The target is a bacterial CsbD-like domain-containing protein.

Target sequence: MDHNVFKGKWNQLKGEAKKQWGELTDDDLDKIGGEKDKLIGKLQERYGHSKDAAEKEYHDWTRSRQL

Starting minibinder sequence: DANVFEIMAGQSFMRNLGDDSPESKYAFEKFKKAAEEAERLRQEAPGASKAELKRAARELVEKHLGDESKDIRDKGIDSLDRQIW

Structure prediction before any mutation:
Amino acid sequence: MDHNVFKGKWNQLKGEAKKQWGELTDDDLDKIGGEKDKLIGKLQERYGHSKDAAEKEYHDWTRSRQL
Amino acid sequence: DANVFEIMAGQSFMRNLGDDSPESKYAFEKFKKAAEEAERLRQEAPGASKAELKRAARELVEKHLGDESKDIRDKGIDSLDRQIW
């Protein structure tokens, strides 16, 4: 996968995350930058989830997506 | 087709590299192979501990990026570690 195709896939993944978690902002996703623990932290912050609940949502989401 | 793990790990590594030089693009291509193999291991061994997964990540970076500088190898390990809990 070349560099430009990959940037497109990252932008696509950010869009999918916003569809899954509508409370995430563009700034949230930019700061997460591909870091799982930062995404989990934002889910806890925005949705009031426990860590375990946020992790479950993340894992369920990753199992349901291929780009 | 890349899955979410591979895309997130790749984004973390690209941010750590910080430029678009031919050298960085070449290192990124090798990192993608390491991330693909790491995801396969993660899926095939769902009972593996975080310590085992971190050790595997270091081995995969050595396998695929062993000819890169220590700085680049460390960034690769860090990027994979951020996906492992």

All structures and outcomes here come from computed predictions, and none is measured.

## Mutant 1: Glu29→Arg

The starting design is the first baseline, and its Glu29, in helix 2, only grazes target Met1 and Asp2. What does Glu29→Arg do?

Predicted affinity falls, and the mutant cannot be placed reliably on the target. The contacts do not explain this, since a positive side chain might be expected to suit Asp2. Glu29 stays.

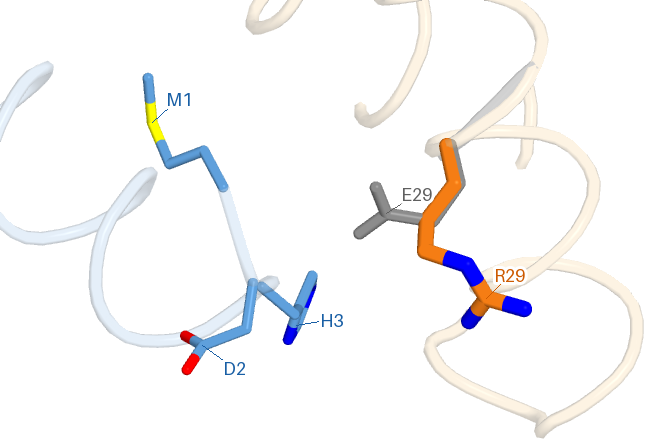
Glu29→Arg laid onto the baseline pose, with the old side chain gray, the new one orange, and target Met1, Asp2 and His3 blue. Dashes in these pictures mark polar contacts in a single prediction; the discussion ignores those that don't recur across predictions.

## Mutant 2: Ile7→Val

In binder helix 1, Ile7 rests against target Lys9, Trp10, Leu13 and Leu67. Does trimming it with Ile7→Val matter?

Computed binding is about the same. Valine keeps those partners and also meets target Phe6, so a slightly smaller branched hydrophobic residue seems adequate. The baseline keeps isoleucine.

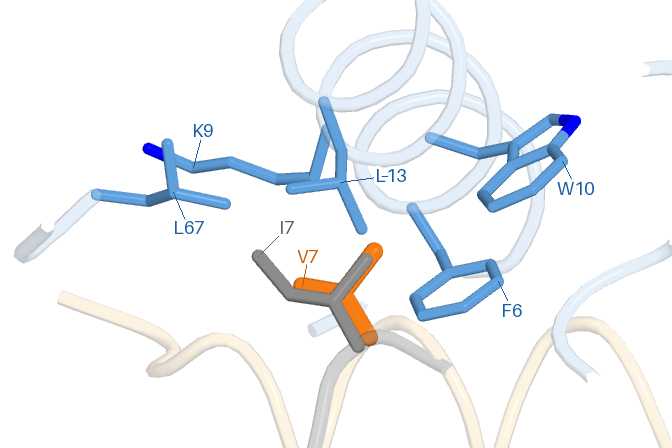
Ile7→Val among target Phe6, Lys9, Trp10, Leu13 and Leu67.

## Mutant 3: Asp20→Thr

From a binder loop, Asp20 hydrogen-bonds to target His3 and forms a salt bridge with target Lys7. How does Asp20→Thr fare?

It is a poorer predicted binder, with no dependable model of its complex. Threonine can hydrogen-bond but has no charge, so losing the salt bridge is a likely cause. The swap is dropped.

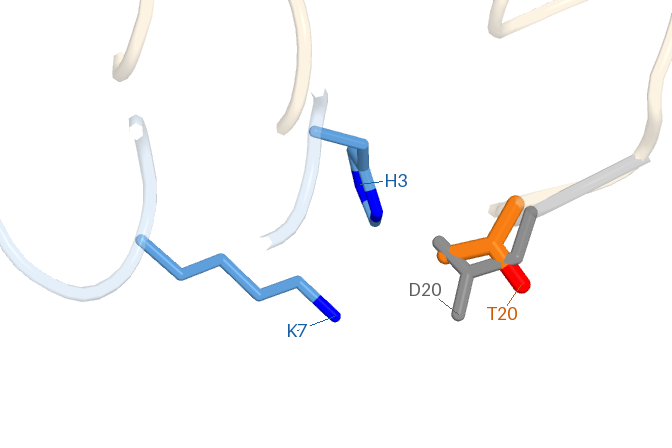
Asp20→Thr laid onto the baseline pose beside target His3 and Lys7.

## Mutant 4: Met8→Tyr

Met8, in binder helix 1, lies against target Leu13, Gly34, Glu35 and Tyr58. What follows from Met8→Tyr?

Computed binding goes down, and the bound arrangement becomes uncertain. A rigid ring with a polar tip may not fit a space that flexible methionine can adapt to. Met8 remains.

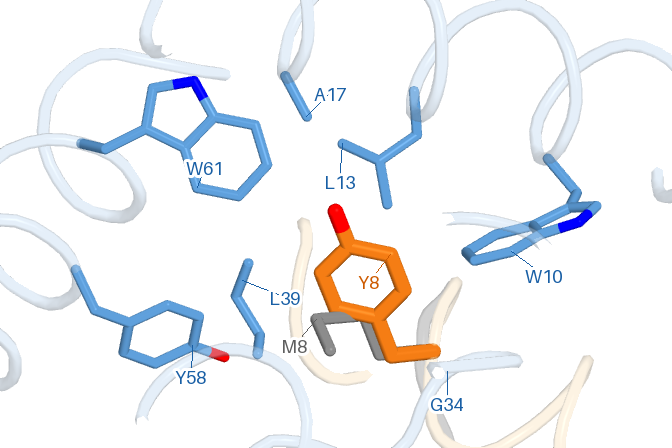
Met8→Tyr overlaid on the baseline pose near target Trp10, Leu13, Gly34 and Tyr58.

## Mutant 5: Ser12→Gly

Ser12 of binder helix 1 brushes the target loop at Gly33, Gly34 and Glu35. What happens when Ser12→Gly removes its side chain?

Predicted affinity holds about steady. Glycine still skims Gly33 and Gly34, which suggests that the serine side chain contributes little. The baseline is unchanged.

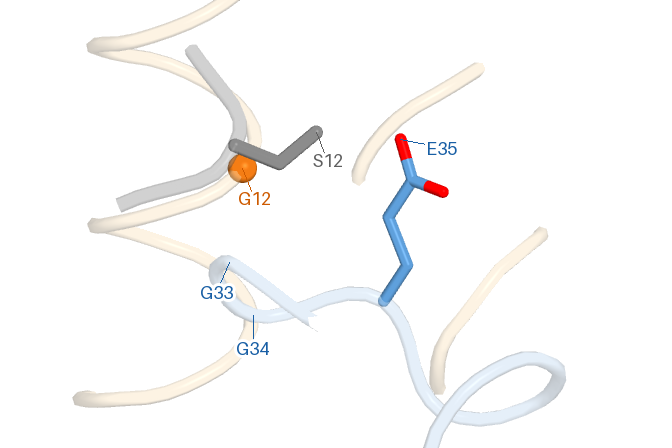
Ser12→Gly next to target Gly33, Gly34 and Glu35.

## Mutant 6: Ser12→Arg

What if the same binder serine, in light contact with that target loop, becomes long and positive through Ser12→Arg?

Predicted affinity falls, and no trustworthy pose emerges. Since serine and glycine are both tolerated, arginine may be too bulky this close to the target backbone, though its charge could also matter. Ser12 stays.

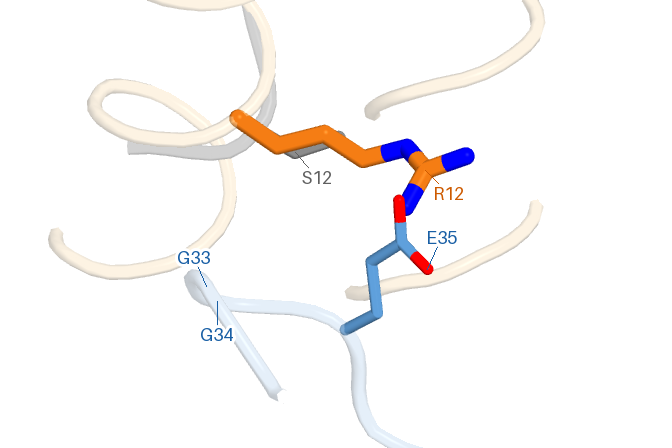
Ser12→Arg laid onto the baseline pose by target Gly33, Gly34 and Glu35.

## Mutant 7: Phe28→Val

The ring of Phe28, in binder helix 2, leans on target Phe6. How does Phe28→Val compare?

The mutant is a poorer predicted binder whose placement is unresolved. Valine is hydrophobic too, but probably too short to replace the contact between aromatic rings. The baseline keeps Phe28.

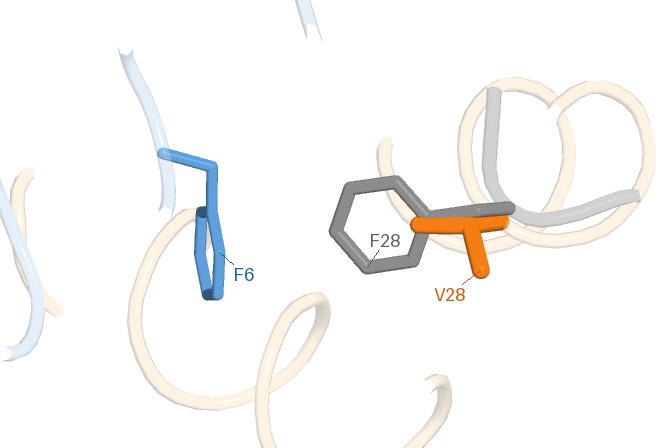
Phe28→Val overlaid on the baseline pose with target Phe6.

## Mutant 8: Trp85→Asn

The binder's C-terminal residue, Trp85, lies across target Lys36, Lys51 and Glu55. What is the effect of Trp85→Asn?

Predicted affinity rises. That packing gives way to a hydrogen bond from the backbone of Asn85 to target Lys36. A small polar residue may suit this charged patch better than a bulky ring, although the new bond does not itself require an asparagine side chain. This mutant becomes the baseline.

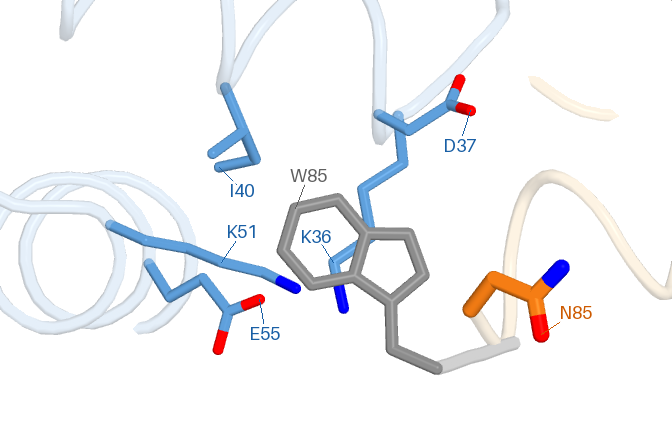
Trp85→Asn near target Lys36, Asp37, Lys51 and Glu55.

## Mutant 9: Asp1→Ser

At the binder's other end, Asp1 touches target Leu67. Does Asp1→Ser make a difference?

Computed binding goes down sharply, leaving no reliable pose. The contact with leucine does not account for so large an effect, though the lost negative charge may play a part. Asp1 is retained.

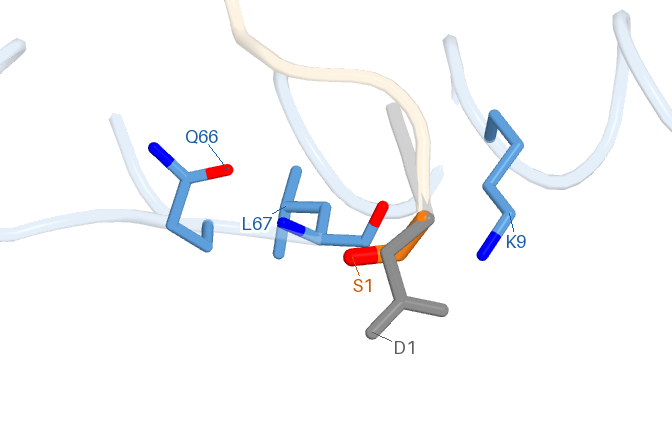
Asp1→Ser laid onto the baseline pose near target Lys9, Gln66 and Leu67.

## Mutant 10: Arg82→Asn

Arg82, in binder helix 4, sits against target Glu35 and forms a salt bridge with it. What comes of Arg82→Asn?

The result is a better predicted binder. Asn82 still touches Glu35 and now hydrogen-bonds to target Asp37 and the backbone of target Lys36, while binder Met8 loses contact with Glu35. The short amide's bonds appear to outweigh the lost salt bridge. Asn82 joins Asn85 in the baseline.

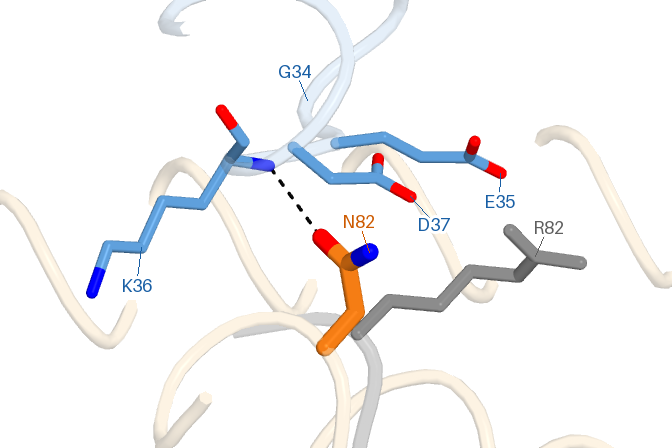
Arg82→Asn alongside target Gly34, Glu35, Lys36 and Asp37.

## Mutant 11: Lys25→His

Lys25 of binder helix 2 rests on target His3. How does the design respond to Lys25→His?

Predicted affinity falls steeply, and the complex cannot be modelled with confidence. Lysine's long, flexible chain may offer His3 a surface that a shorter, stiffer ring cannot. The swap is not kept.

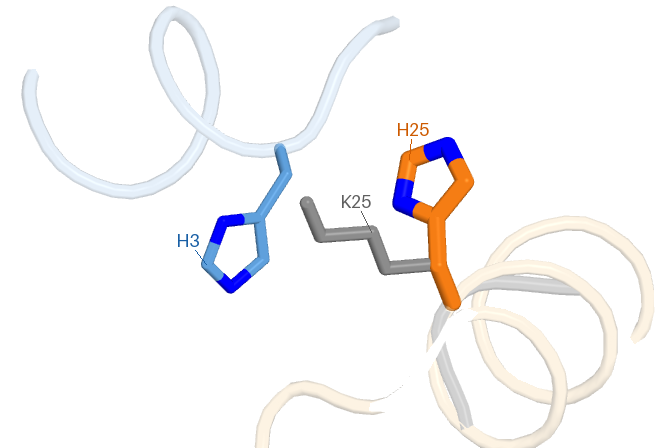
Lys25→His overlaid on the baseline pose with target His3.

## Mutant 12: Gln83→Asn

In binder helix 4, Gln83 hydrogen-bonds to the backbone of target Gly34. What does Gln83→Asn, the same amide on a shorter chain, do?

It gives a far poorer predicted binder, with no clear placement on the target. Being one carbon shorter, asparagine probably cannot reach Gly34 at the geometry the bond needs. Gln83 stays.

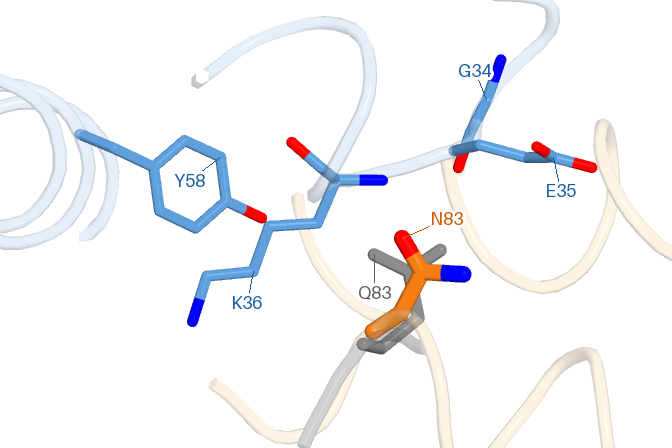
Gln83→Asn laid onto the baseline pose near target Gly34, Glu35, Lys36 and Tyr58.

## Mutant 13: Asp20→Arg

Binder Asp20 still pairs with target His3 and Lys7 from its loop. What happens when Asp20→Arg reverses the charge?

Computed binding goes down a long way, and the pose is again uncertain. Like threonine, arginine cannot form the salt bridge, and it may also repel Lys7. Both swaps point to a need for negative charge here, and Asp20 remains.

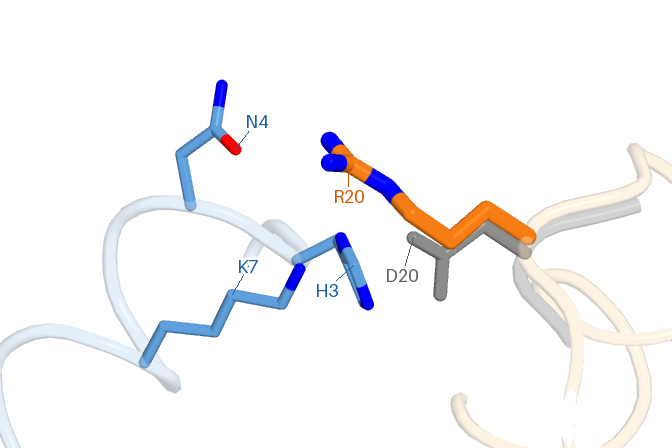
Asp20→Arg overlaid on the baseline pose by target His3, Asn4 and Lys7.

## Mutant 14: Lys32→Phe

Lys32, in binder helix 2, contacts target Met1. How does Lys32→Phe fare?

Predicted affinity rises greatly. Phe32 keeps the Met1 contact and also reaches target Phe6, while binder Phe28 gains contact with target His3. The new ring plausibly extends a hydrophobic cluster around Phe6. The gain comes even though binder Ser12 loses a backbone hydrogen bond with target Gly33 and binder Glu29 now sits near the like-charged target Asp2. Phe32 enters the baseline.

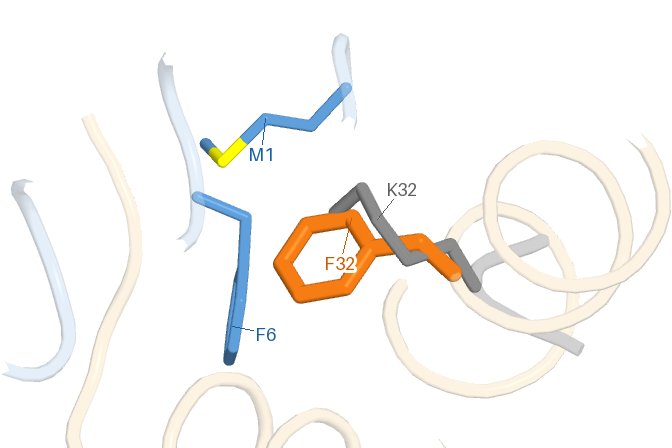
Lys32→Phe with target Met1 and Phe6.

## Mutant 15: Val4→Tyr

Val4 of binder helix 1 nestles among target Leu13, Trp61, Thr62 and Arg65. What does enlarging it with Val4→Tyr bring?

Computed binding is essentially unchanged. Tyrosine keeps those neighbours, adds target Glu16, Gln66 and Leu67, and makes a backbone-to-backbone hydrogen bond with Arg65. Binder Asp1 also picks up Gln66. The extra contacts bring no evident benefit, perhaps because valine already covers the surface that matters. The baseline keeps Val4.

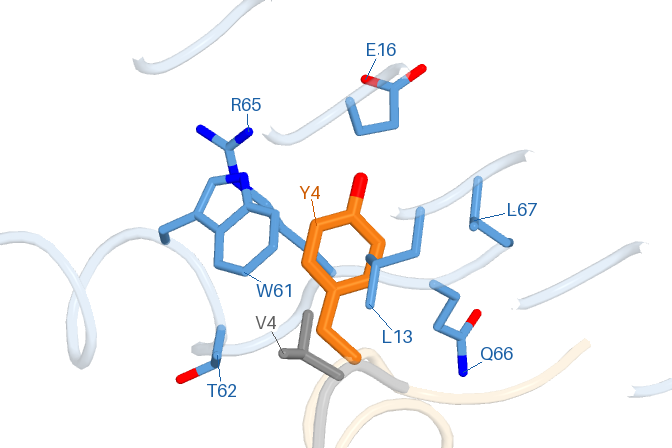
Val4→Tyr among target Leu13, Glu16, Trp61, Thr62 and Arg65.

## Mutant 16: Glu29→Phe

Glu29 in binder helix 2 now presses against target Asp2, bringing negative charges together. What is the result of Glu29→Phe?

Predicted affinity hardly moves. The pairing of like charges disappears, but phenylalanine makes only glancing contact with target Met1. The repulsion may cost little, or its relief may be offset by the lost contact. The baseline stands.

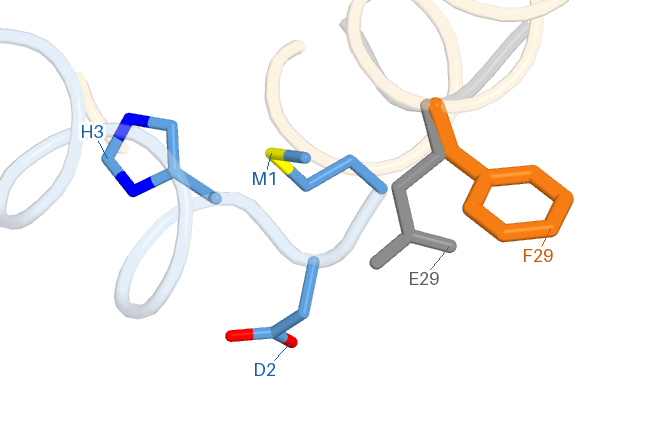
Glu29→Phe near target Met1, Asp2 and His3.

## Mutant 17: Met8→Leu

In the current baseline, Met8 of helix 1 meets target Trp10, Leu13 and Gly34. How does Met8→Leu, a hydrophobic swap of similar size, compare?

This mutant is a much poorer predicted binder. Leucine keeps Leu13 and Gly34 but touches target Tyr58 in place of Trp10. Binder Arg15 loses its hydrogen bond to the backbone of target Asp30, and binder Asn82 its bond to target Asp37. New interactions of binder Asn3 with target Gln66 and binder Ser12 with target Glu35 apparently do not compensate. Together with the tyrosine result, this suggests that the site needs a flexible, unbranched chain. Met8 stays.

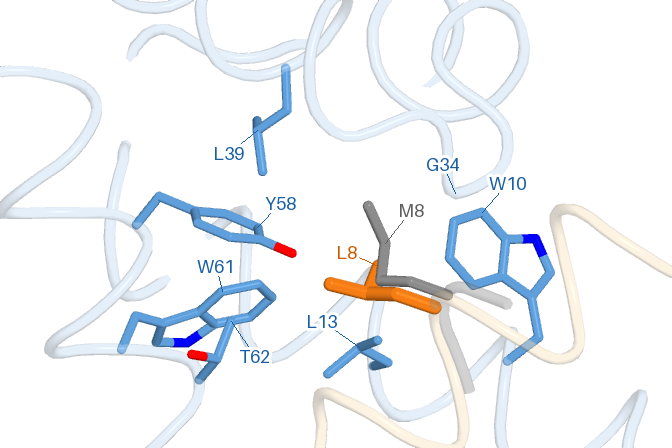
Met8→Leu among target Trp10, Leu13, Gly34 and Tyr58.

## The final design and what the predictions favor

The best design is mutant 14, which combines Lys32→Phe, Arg82→Asn and Trp85→Asn. It is a far better predicted binder than the start, and its interface is modelled with confidence.

Final sequence: DANVFEIMAGQSFMRNLGDDSPESKYAFEKFFKAAEEAERLRQEAPGASKAELKRAARELVEKHLGDESKDIRDKGIDSLDNQIN

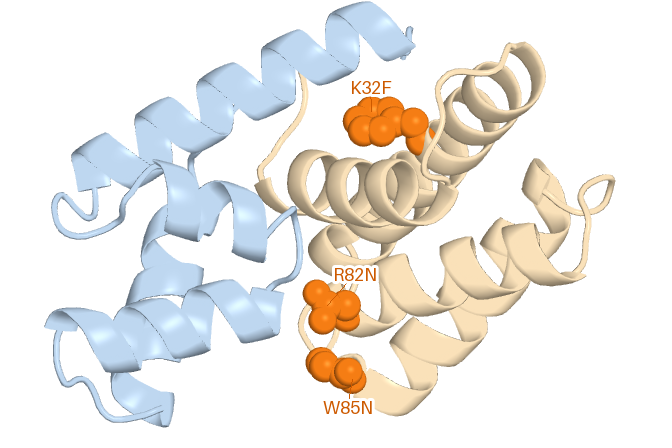
The whole final complex, with the target pale blue, the binder pale orange, and side chains that differ from the start as orange spheres.

Around target Met1, His3 and Phe6, the predictions favor aromatic rings at binder positions 28 and 32, with the long chain of Lys25 against His3. Nearby, they favor a negative charge at binder position 20, paired with target Lys7.

Along helix 1, binder Val4, Ile7, Met8, Gln11 and Met14 cover the target surface built around Phe6, Trp10, Leu13 and Trp61. Position 4 tolerates tyrosine and position 7 valine, but position 8 favors methionine, and position 12 a small residue. Binder Gln11 and Met14 go untested, as does Arg15, which bonds to the target backbone from Asp30 to Ile32.

From target Gly34 to Asp37, the predictions favor neutral polar residues of suitable reach: asparagine at binder positions 82 and 85, and the longer glutamine at 83.

The binder changes to avoid, by these predictions, are shortening Phe28 or Gln83, removing the acid at Asp1 or Asp20, putting histidine at 25, placing a ring or branch at 8, and introducing arginine at 12 or 29.